Student: The target is a bacterial acylphosphatase, and the site spans a helix and neighbouring strands, including an acidic stretch.

The target sequence is MILKLKVYGRVQGVGYRYFIKNIALKLNISGYVKNLPDGSVEILAKSDEKNLSSFKAFVIKGNGFSRVEDIEEKILDKLENNINEFVVKY

The starting nanobody is EVQLVESGGGLVQAGGSLRLSCAASGFTFTPANMGWYRQAPGKQRVVVASILLDGSTNYANSVKGRFTISRDNAKNTVYLQMNSLKPEDTAVYYCARIFLRYGTIYPSWGQGTQVTVSS

Backbone model:
Amino acid sequence: MILKLKVYGRVQGVGYRYFIKNIALKLNISGYVKNLPDGSVEILAKSDEKNLSSFKAFVIKGNGFSRVEDIEEKILDKLENNINEFVVKY
Amino acid sequence: EVQLVESGGGLVQAGGSLRLSCAASGFTFTPANMGWYRQAPGKQRVVVASILLDGSTNYANSVKGRFTISRDNAKNTVYLQMNSLKPEDTAVYYCARIFLRYGTIYPSWGQGTQVTVSS
Repeated sequence: MILKLKVYGRVQGVGYRYFIKNIALKLNISGYVKNLPDGSVEILAKSDEKNLSSFKAFVIKGNGFSRVEDIEEKILDKLENNINEFVVKY
Repeated sequence: EVQLVESGGGLVQAGGSLRLSCAASGFTFTPANMGWYRQAPGKQRVVVASILLDGSTNYANSVKGRFTISRDNAKNTVYLQMNSLKPEDTAVYYCARIFLRYGTIYPSWGQGTQVTVSS
């Protein structure tokens, strides 16, 4: 299952991307996290539904310095590339 | 696209109760911000209650203690329990997906359900 998330709020400049990467590695999530020019964070996450459900709970909660205000989610059918890791994109 | 269908409206005596339901589709319901708005005849549509992605709730002062918003994520459904109804609560009630962007609120509404409270 593949999710594309757009996360709004105080989510840039607060260590949020590295928090997301650390959680993704613990939950065996493949994909990426990156800052967008409008101040939001984009997350691509590939895993099974159980791991993705747990992952979304951490995405909402954040790292104590972040404040998640709203999230938009899309379910994707396929990826353009095979992804076996989780990376921070710039 | 956001699709919201309200139900549970009707005619009720003052002091009575109604439960409104909102079936949501066309977007990922969890963890969407959701709300209820109402519009009395000849008046502006105003927020009554909201439930945010973290589960927190907010209410208009006129309905605090009488109305309760809740959600069932398994059923993609939002509820508004309305108790101790007053004639002033007469309005069309709208379910909303509330988009929140940097403090700005952008609601997307359903078709509405009529609530009429007789004295």

Tutor: Every structure and binding verdict here comes from computation, not experiment. Numbering is sequential along each chain, and all swaps are in the nanobody. Initially, its CDR3 meets target Tyr8, Glu69, Asp70 and Glu72, while CDR1 and CDR2 both reach target Ile60.

Student: True or false: p.Arg97Lys with p.Tyr102Val, both in CDR3, strengthens binding.

Tutor: False; predicted binding gets far weaker, with no reliable pose. In the starting design, Arg97 forms a salt bridge with target Asp70, while Tyr102 rests against target Tyr8 and hydrogen-bonds to the target backbone at Asp38 and Ser40. Either swap could be responsible.

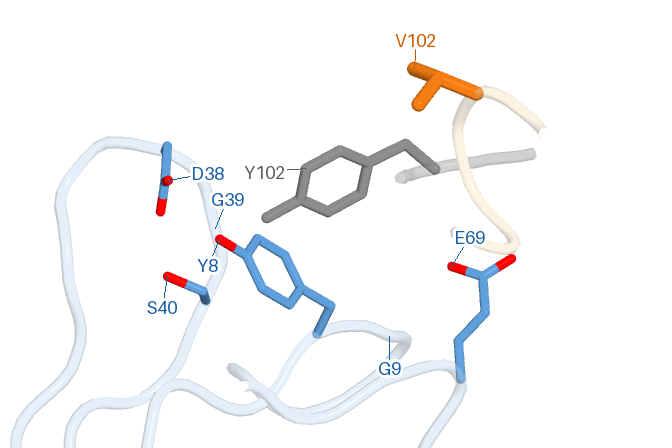
Swap p.Tyr102Val on the earlier pose near target Tyr8 and Asp38, with the old side chain gray, the new orange and target residues blue. Each close-up shows one of several predicted models, with close polar atoms joined by dashes; the text goes by what most predictions agree on, which may be fewer bonds.

Student: Assess whether p.Pro31Arg in CDR1 with p.Gly103Pro in CDR3 damages binding.

Tutor: It does; modelled binding suffers badly, and placement becomes uncertain. Beforehand, Pro31 touches target Ile60 and the Gly103 backbone hydrogen-bonds to target Glu69. Proline might distort CDR3, or arginine might fit poorly beside the helix.

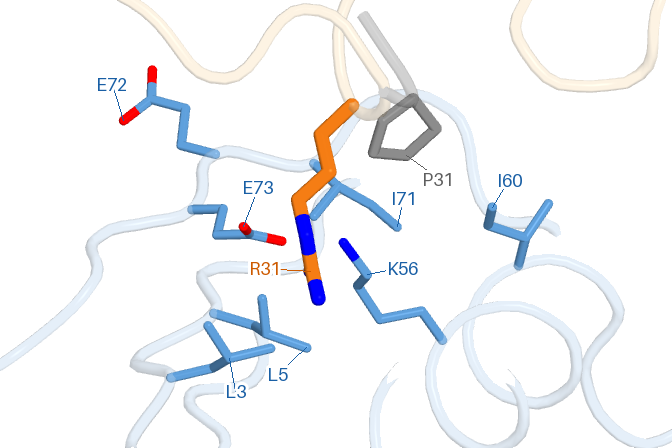
Swap p.Pro31Arg on the earlier pose, near target Lys56, Ile60 and Ile71.

Student: What is the expected binding outcome of p.Thr28Ser with p.Pro31Val, both in CDR1?

Tutor: Probably improved binding, and this candidate becomes the running best. Ser28 keeps threonine's contact with target Glu73 and adds a hydrogen bond to it. Val31 lies against target Ile71, whereas proline meets Ile60. Both pairings make chemical sense, but their contributions cannot be separated.

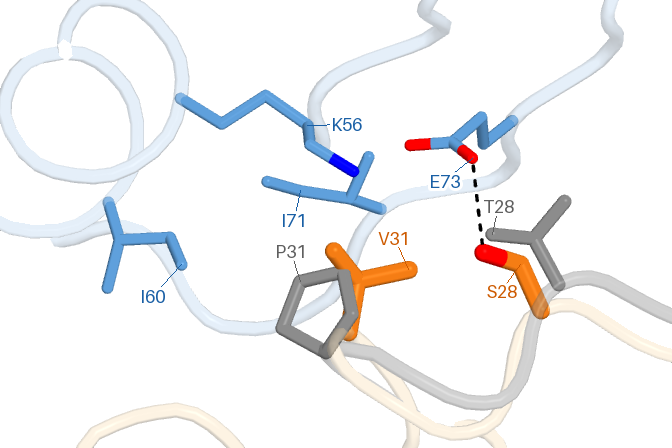
Swaps p.Thr28Ser and p.Pro31Val near target Ile60, Ile71 and Glu73.

Student: Is complex formation favoured or disfavoured by p.Asn33Thr with p.Tyr102Arg?

Tutor: Strongly disfavoured in the prediction, which finds no dependable arrangement. Asn33 in CDR1 hydrogen-bonds to the backbone of target Glu69, and threonine may not reach it. Replacing the ring beside target Tyr8 and Gly9 with a charged chain could also hurt.

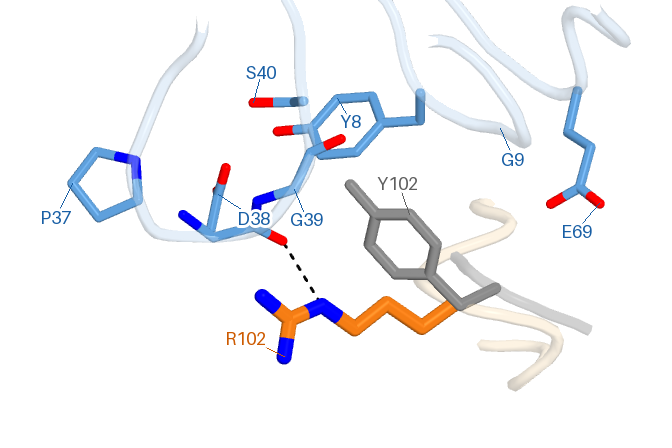
Swap p.Tyr102Arg near target Tyr8, Gly9 and Asp38.

Student: True or false: p.Ser28His with p.Arg101Phe strengthens binding.

Tutor: False; computed binding gets much weaker, and the pose is doubtful. Arg101 in CDR3 forms salt bridges with target Asp70 and Glu72, which phenylalanine cannot do. That is a plausible cause, although the serine bonded to target Glu73 goes too.

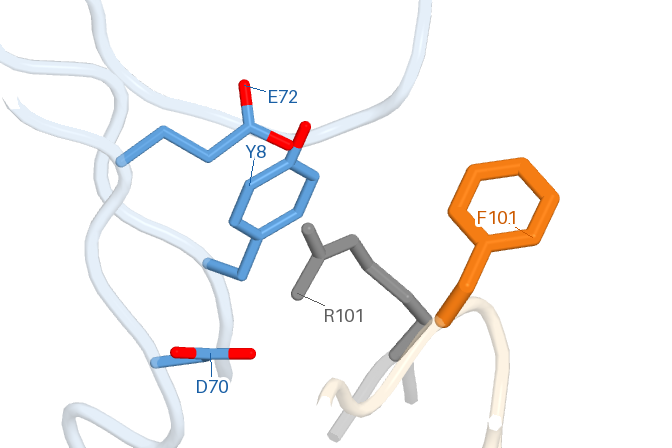
Swap p.Arg101Phe on the earlier pose, near target Tyr8, Asp70 and Glu72.

Student: Assess whether p.Tyr102Gly alone damages binding.

Tutor: It doesn't; predicted binding is stable, though the running best keeps tyrosine. Glycine gives up the packing against target Tyr8 and Gly9 and the hydrogen bonds to target Asp38, Gly39, Ser40 and Glu69, merely grazing Glu69. The contacts don't explain why this costs so little.

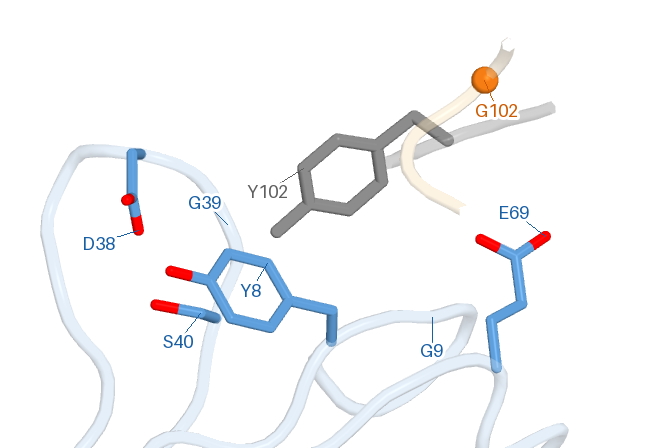
Swap p.Tyr102Gly near target Tyr8, Gly9 and Glu69.

Student: What is the expected binding outcome of p.Tyr102Asn?

Tutor: Probably unchanged binding, so tyrosine stays. Asparagine only brushes target Asp38 and Glu69, again suggesting that the ring's contacts are dispensable.

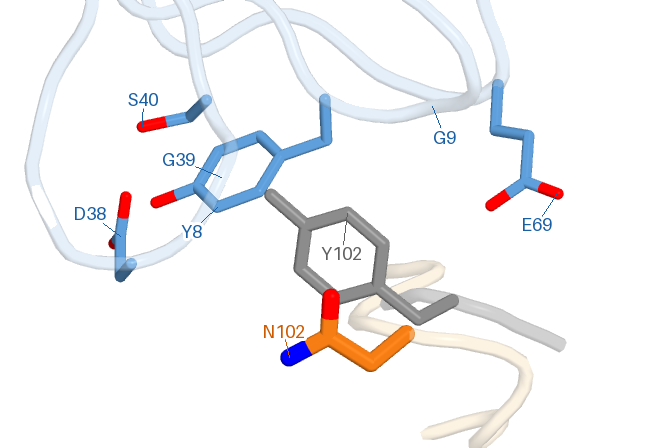
Swap p.Tyr102Asn near target Tyr8, Asp38 and Glu69.

Student: Is complex formation favoured or disfavoured by p.Ser28Tyr with the CDR2 swap p.Asp54Trp?

Tutor: Heavily disfavoured, as modelled, with no trustworthy pose. Ser28 bonds to target Glu73, while Asp54 hardly reaches target Ile60. Either large aromatic replacement might crowd the interface.

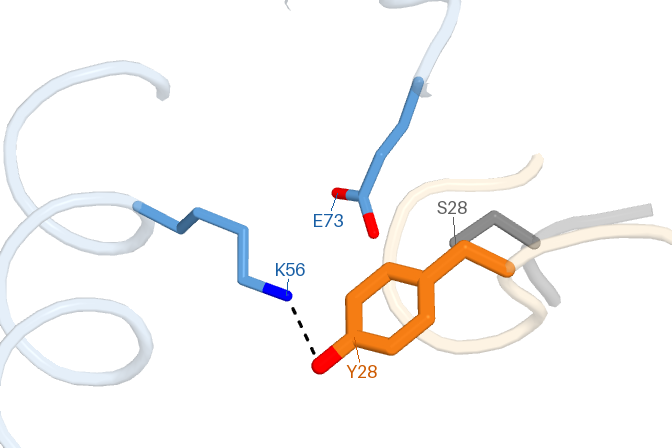
Swap p.Ser28Tyr near target Lys56 and Glu73.

Student: True or false: p.Phe99Thr in CDR3 strengthens binding.

Tutor: True, predicted binding improves, and Thr99 joins the running best. Both side chains only skim target Asp70, so the contacts offer no explanation. Perhaps a polar residue suits this part of the loop better.

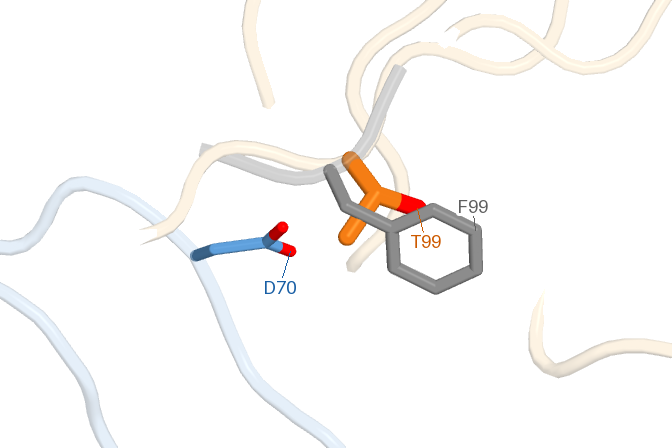
Swap p.Phe99Thr near target Asp70.

Student: Assess whether p.Leu100Asn, next along CDR3, damages binding.

Tutor: It doesn't; computed binding holds steady, and leucine is retained. Both residues hydrogen-bond to target Asp70 through their backbone, which may be why the side chain matters little.

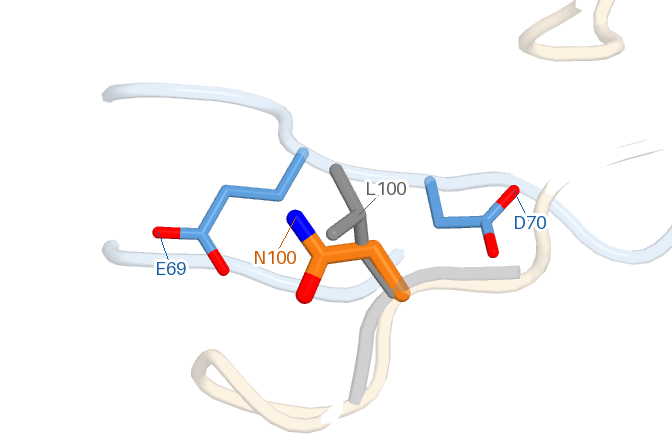
Swap p.Leu100Asn near target Glu69 and Asp70.

Student: What is the expected binding outcome of p.Arg101Tyr with p.Tyr102Ile?

Tutor: Probably greatly diminished binding, without a credible pose. Tyrosine cannot reproduce Arg101's salt bridges to target Asp70 and Glu72, and isoleucine lacks Tyr102's hydroxyl for bonding to target Asp38 and Ser40. This candidate isolates neither effect.

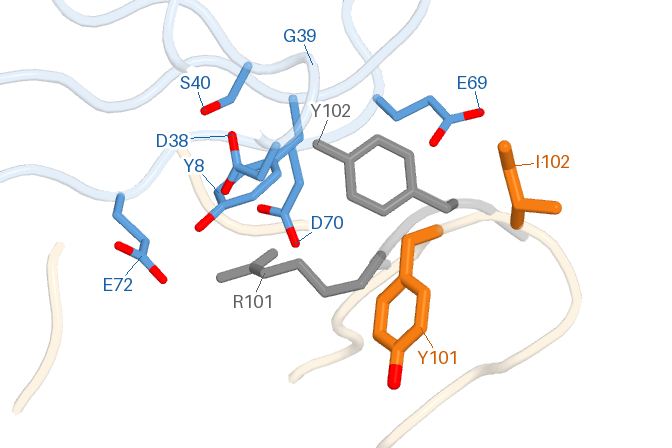
Swaps p.Arg101Tyr and p.Tyr102Ile on the earlier pose, near target Tyr8, Asp70 and Glu72.

Student: Is complex formation favoured or disfavoured by p.Ser28Arg with p.Gly103Leu?

Tutor: Sharply disfavoured in the prediction, and the geometry is unresolved. Arginine could in principle pair with target Glu73, but may be too long for serine's place. Gly103 scarcely touches target Glu69 in the running best, yet the loop may need its flexibility.

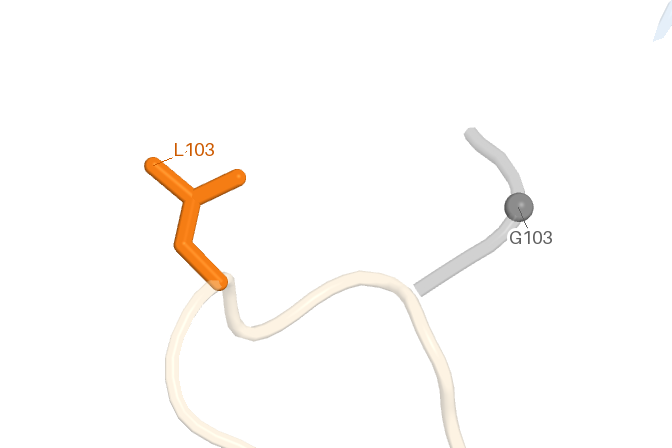
Swap p.Gly103Leu on the earlier pose, with no target residue close enough to draw.

Student: True or false: p.Ser28Thr with p.Arg101Gly strengthens binding.

Tutor: False; modelled binding gets far weaker, with no convincing placement. Thr28 already sits against target Glu73 in the starting design, so suspicion falls mainly on losing Arg101, with its salt bridges and its packing against target Tyr8.

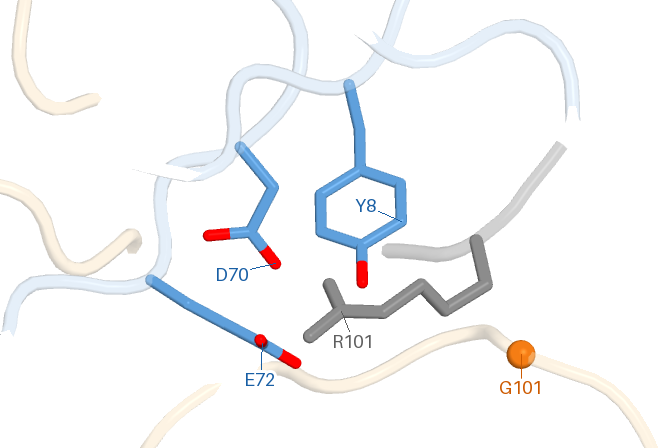
Swap p.Arg101Gly on the earlier pose, near target Tyr8, Asp70 and Glu72.

Student: Assess whether p.Val31Leu damages binding.

Tutor: It does; predicted binding suffers, so valine stays. Leucine keeps valine's contact with target Ile71 and adds target Lys56, Ile60 and Glu73. Touching more residues need not mean fitting better, and the longer side chain may crowd this spot.

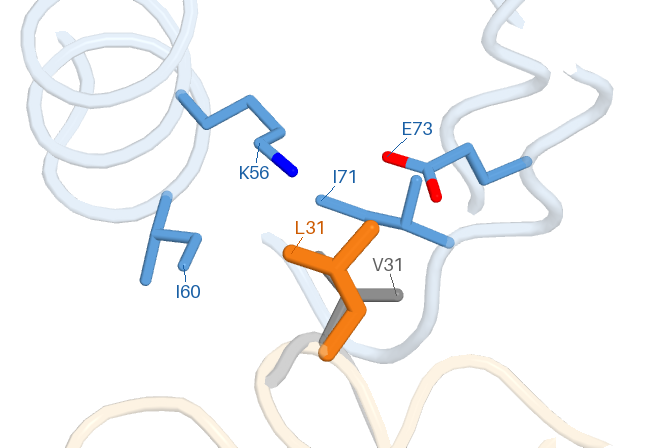
Swap p.Val31Leu near target Lys56, Ile60, Ile71 and Glu73.

Student: What is the expected binding outcome of p.Thr30Gln in CDR1 with p.Thr99Arg?

Tutor: Probably improved binding, and both enter the running best. Thr30 only grazes target Lys56 and Ile60, whereas the longer Gln30 hydrogen-bonds to the backbone and side chain of target Ser53 and leans on Lys56. Binder Val31 also gains contact with that lysine. Arg99 has only marginal contact with target Asp70 and Glu72, though its positive charge may help. Neither swap earns the credit alone.

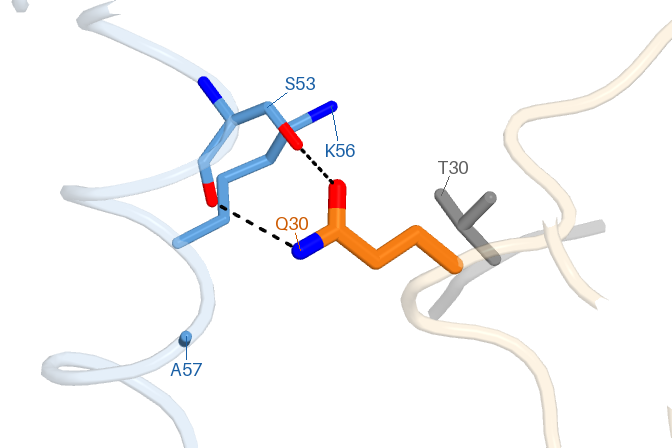
Swap p.Thr30Gln near target Ser53, Lys56 and Ala57.

Student: Is complex formation favoured or disfavoured by p.Tyr102Ile alone?

Tutor: Disfavoured, as computed. Tyr102 meets target Tyr8, Gly9 and Glu69, while isoleucine holds no lasting contact. Elsewhere, binder Val31 loses target Lys56, although binder Leu53 gains target Glu69 and Arg101 hydrogen-bonds to target Tyr8. Since glycine and asparagine are tolerated, branching next to the backbone may be the problem.

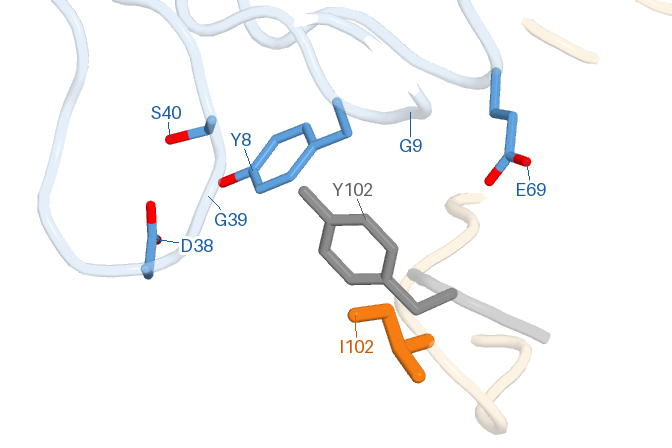
Swap p.Tyr102Ile near target Tyr8, Gly9 and Glu69.

Student: Which candidate is best overall?

Tutor: The one carrying p.Thr28Ser, p.Thr30Gln, p.Pro31Val and p.Phe99Arg relative to the start. Its interface is confidently modelled, and it is predicted to bind far better.

Its sequence is EVQLVESGGGLVQAGGSLRLSCAASGFSFQVANMGWYRQAPGKQRVVVASILLDGSTNYANSVKGRFTISRDNAKNTVYLQMNSLKPEDTAVYYCARIRLRYGTIYPSWGQGTQVTVSS

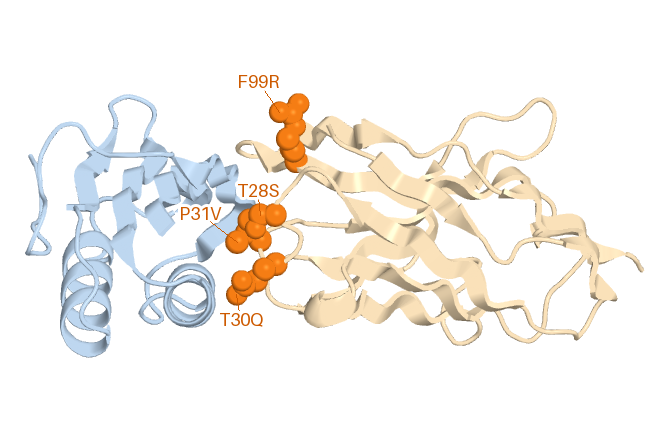
The whole final complex, with the target pale blue, the binder pale orange and side chains that differ from the start as orange spheres.

Student: What does this target want from a binder?

Tutor: The predictions favour a positive Arg101 against target Asp70 and Glu72, supported by hydrogen bonds from Asn33 to the backbone of target Glu69 and from the backbone of residue 100 to target Asp70. In CDR1 they favour small, polar Ser28 at target Glu73, longer, polar Gln30 at target Ser53 and compact, hydrophobic Val31 at target Ile71. Binder Leu53, never varied, covers target Ile60 and Ile71. Position 99 fares better with a polar residue than with phenylalanine, and 102 accepts tyrosine, glycine or asparagine.

They argue against leucine at 31 and isoleucine at 102. Replacing Arg97, Arg101, Asn33 or Gly103, or adding bulk at 28 or 54, also looks risky, though that evidence comes only from paired swaps.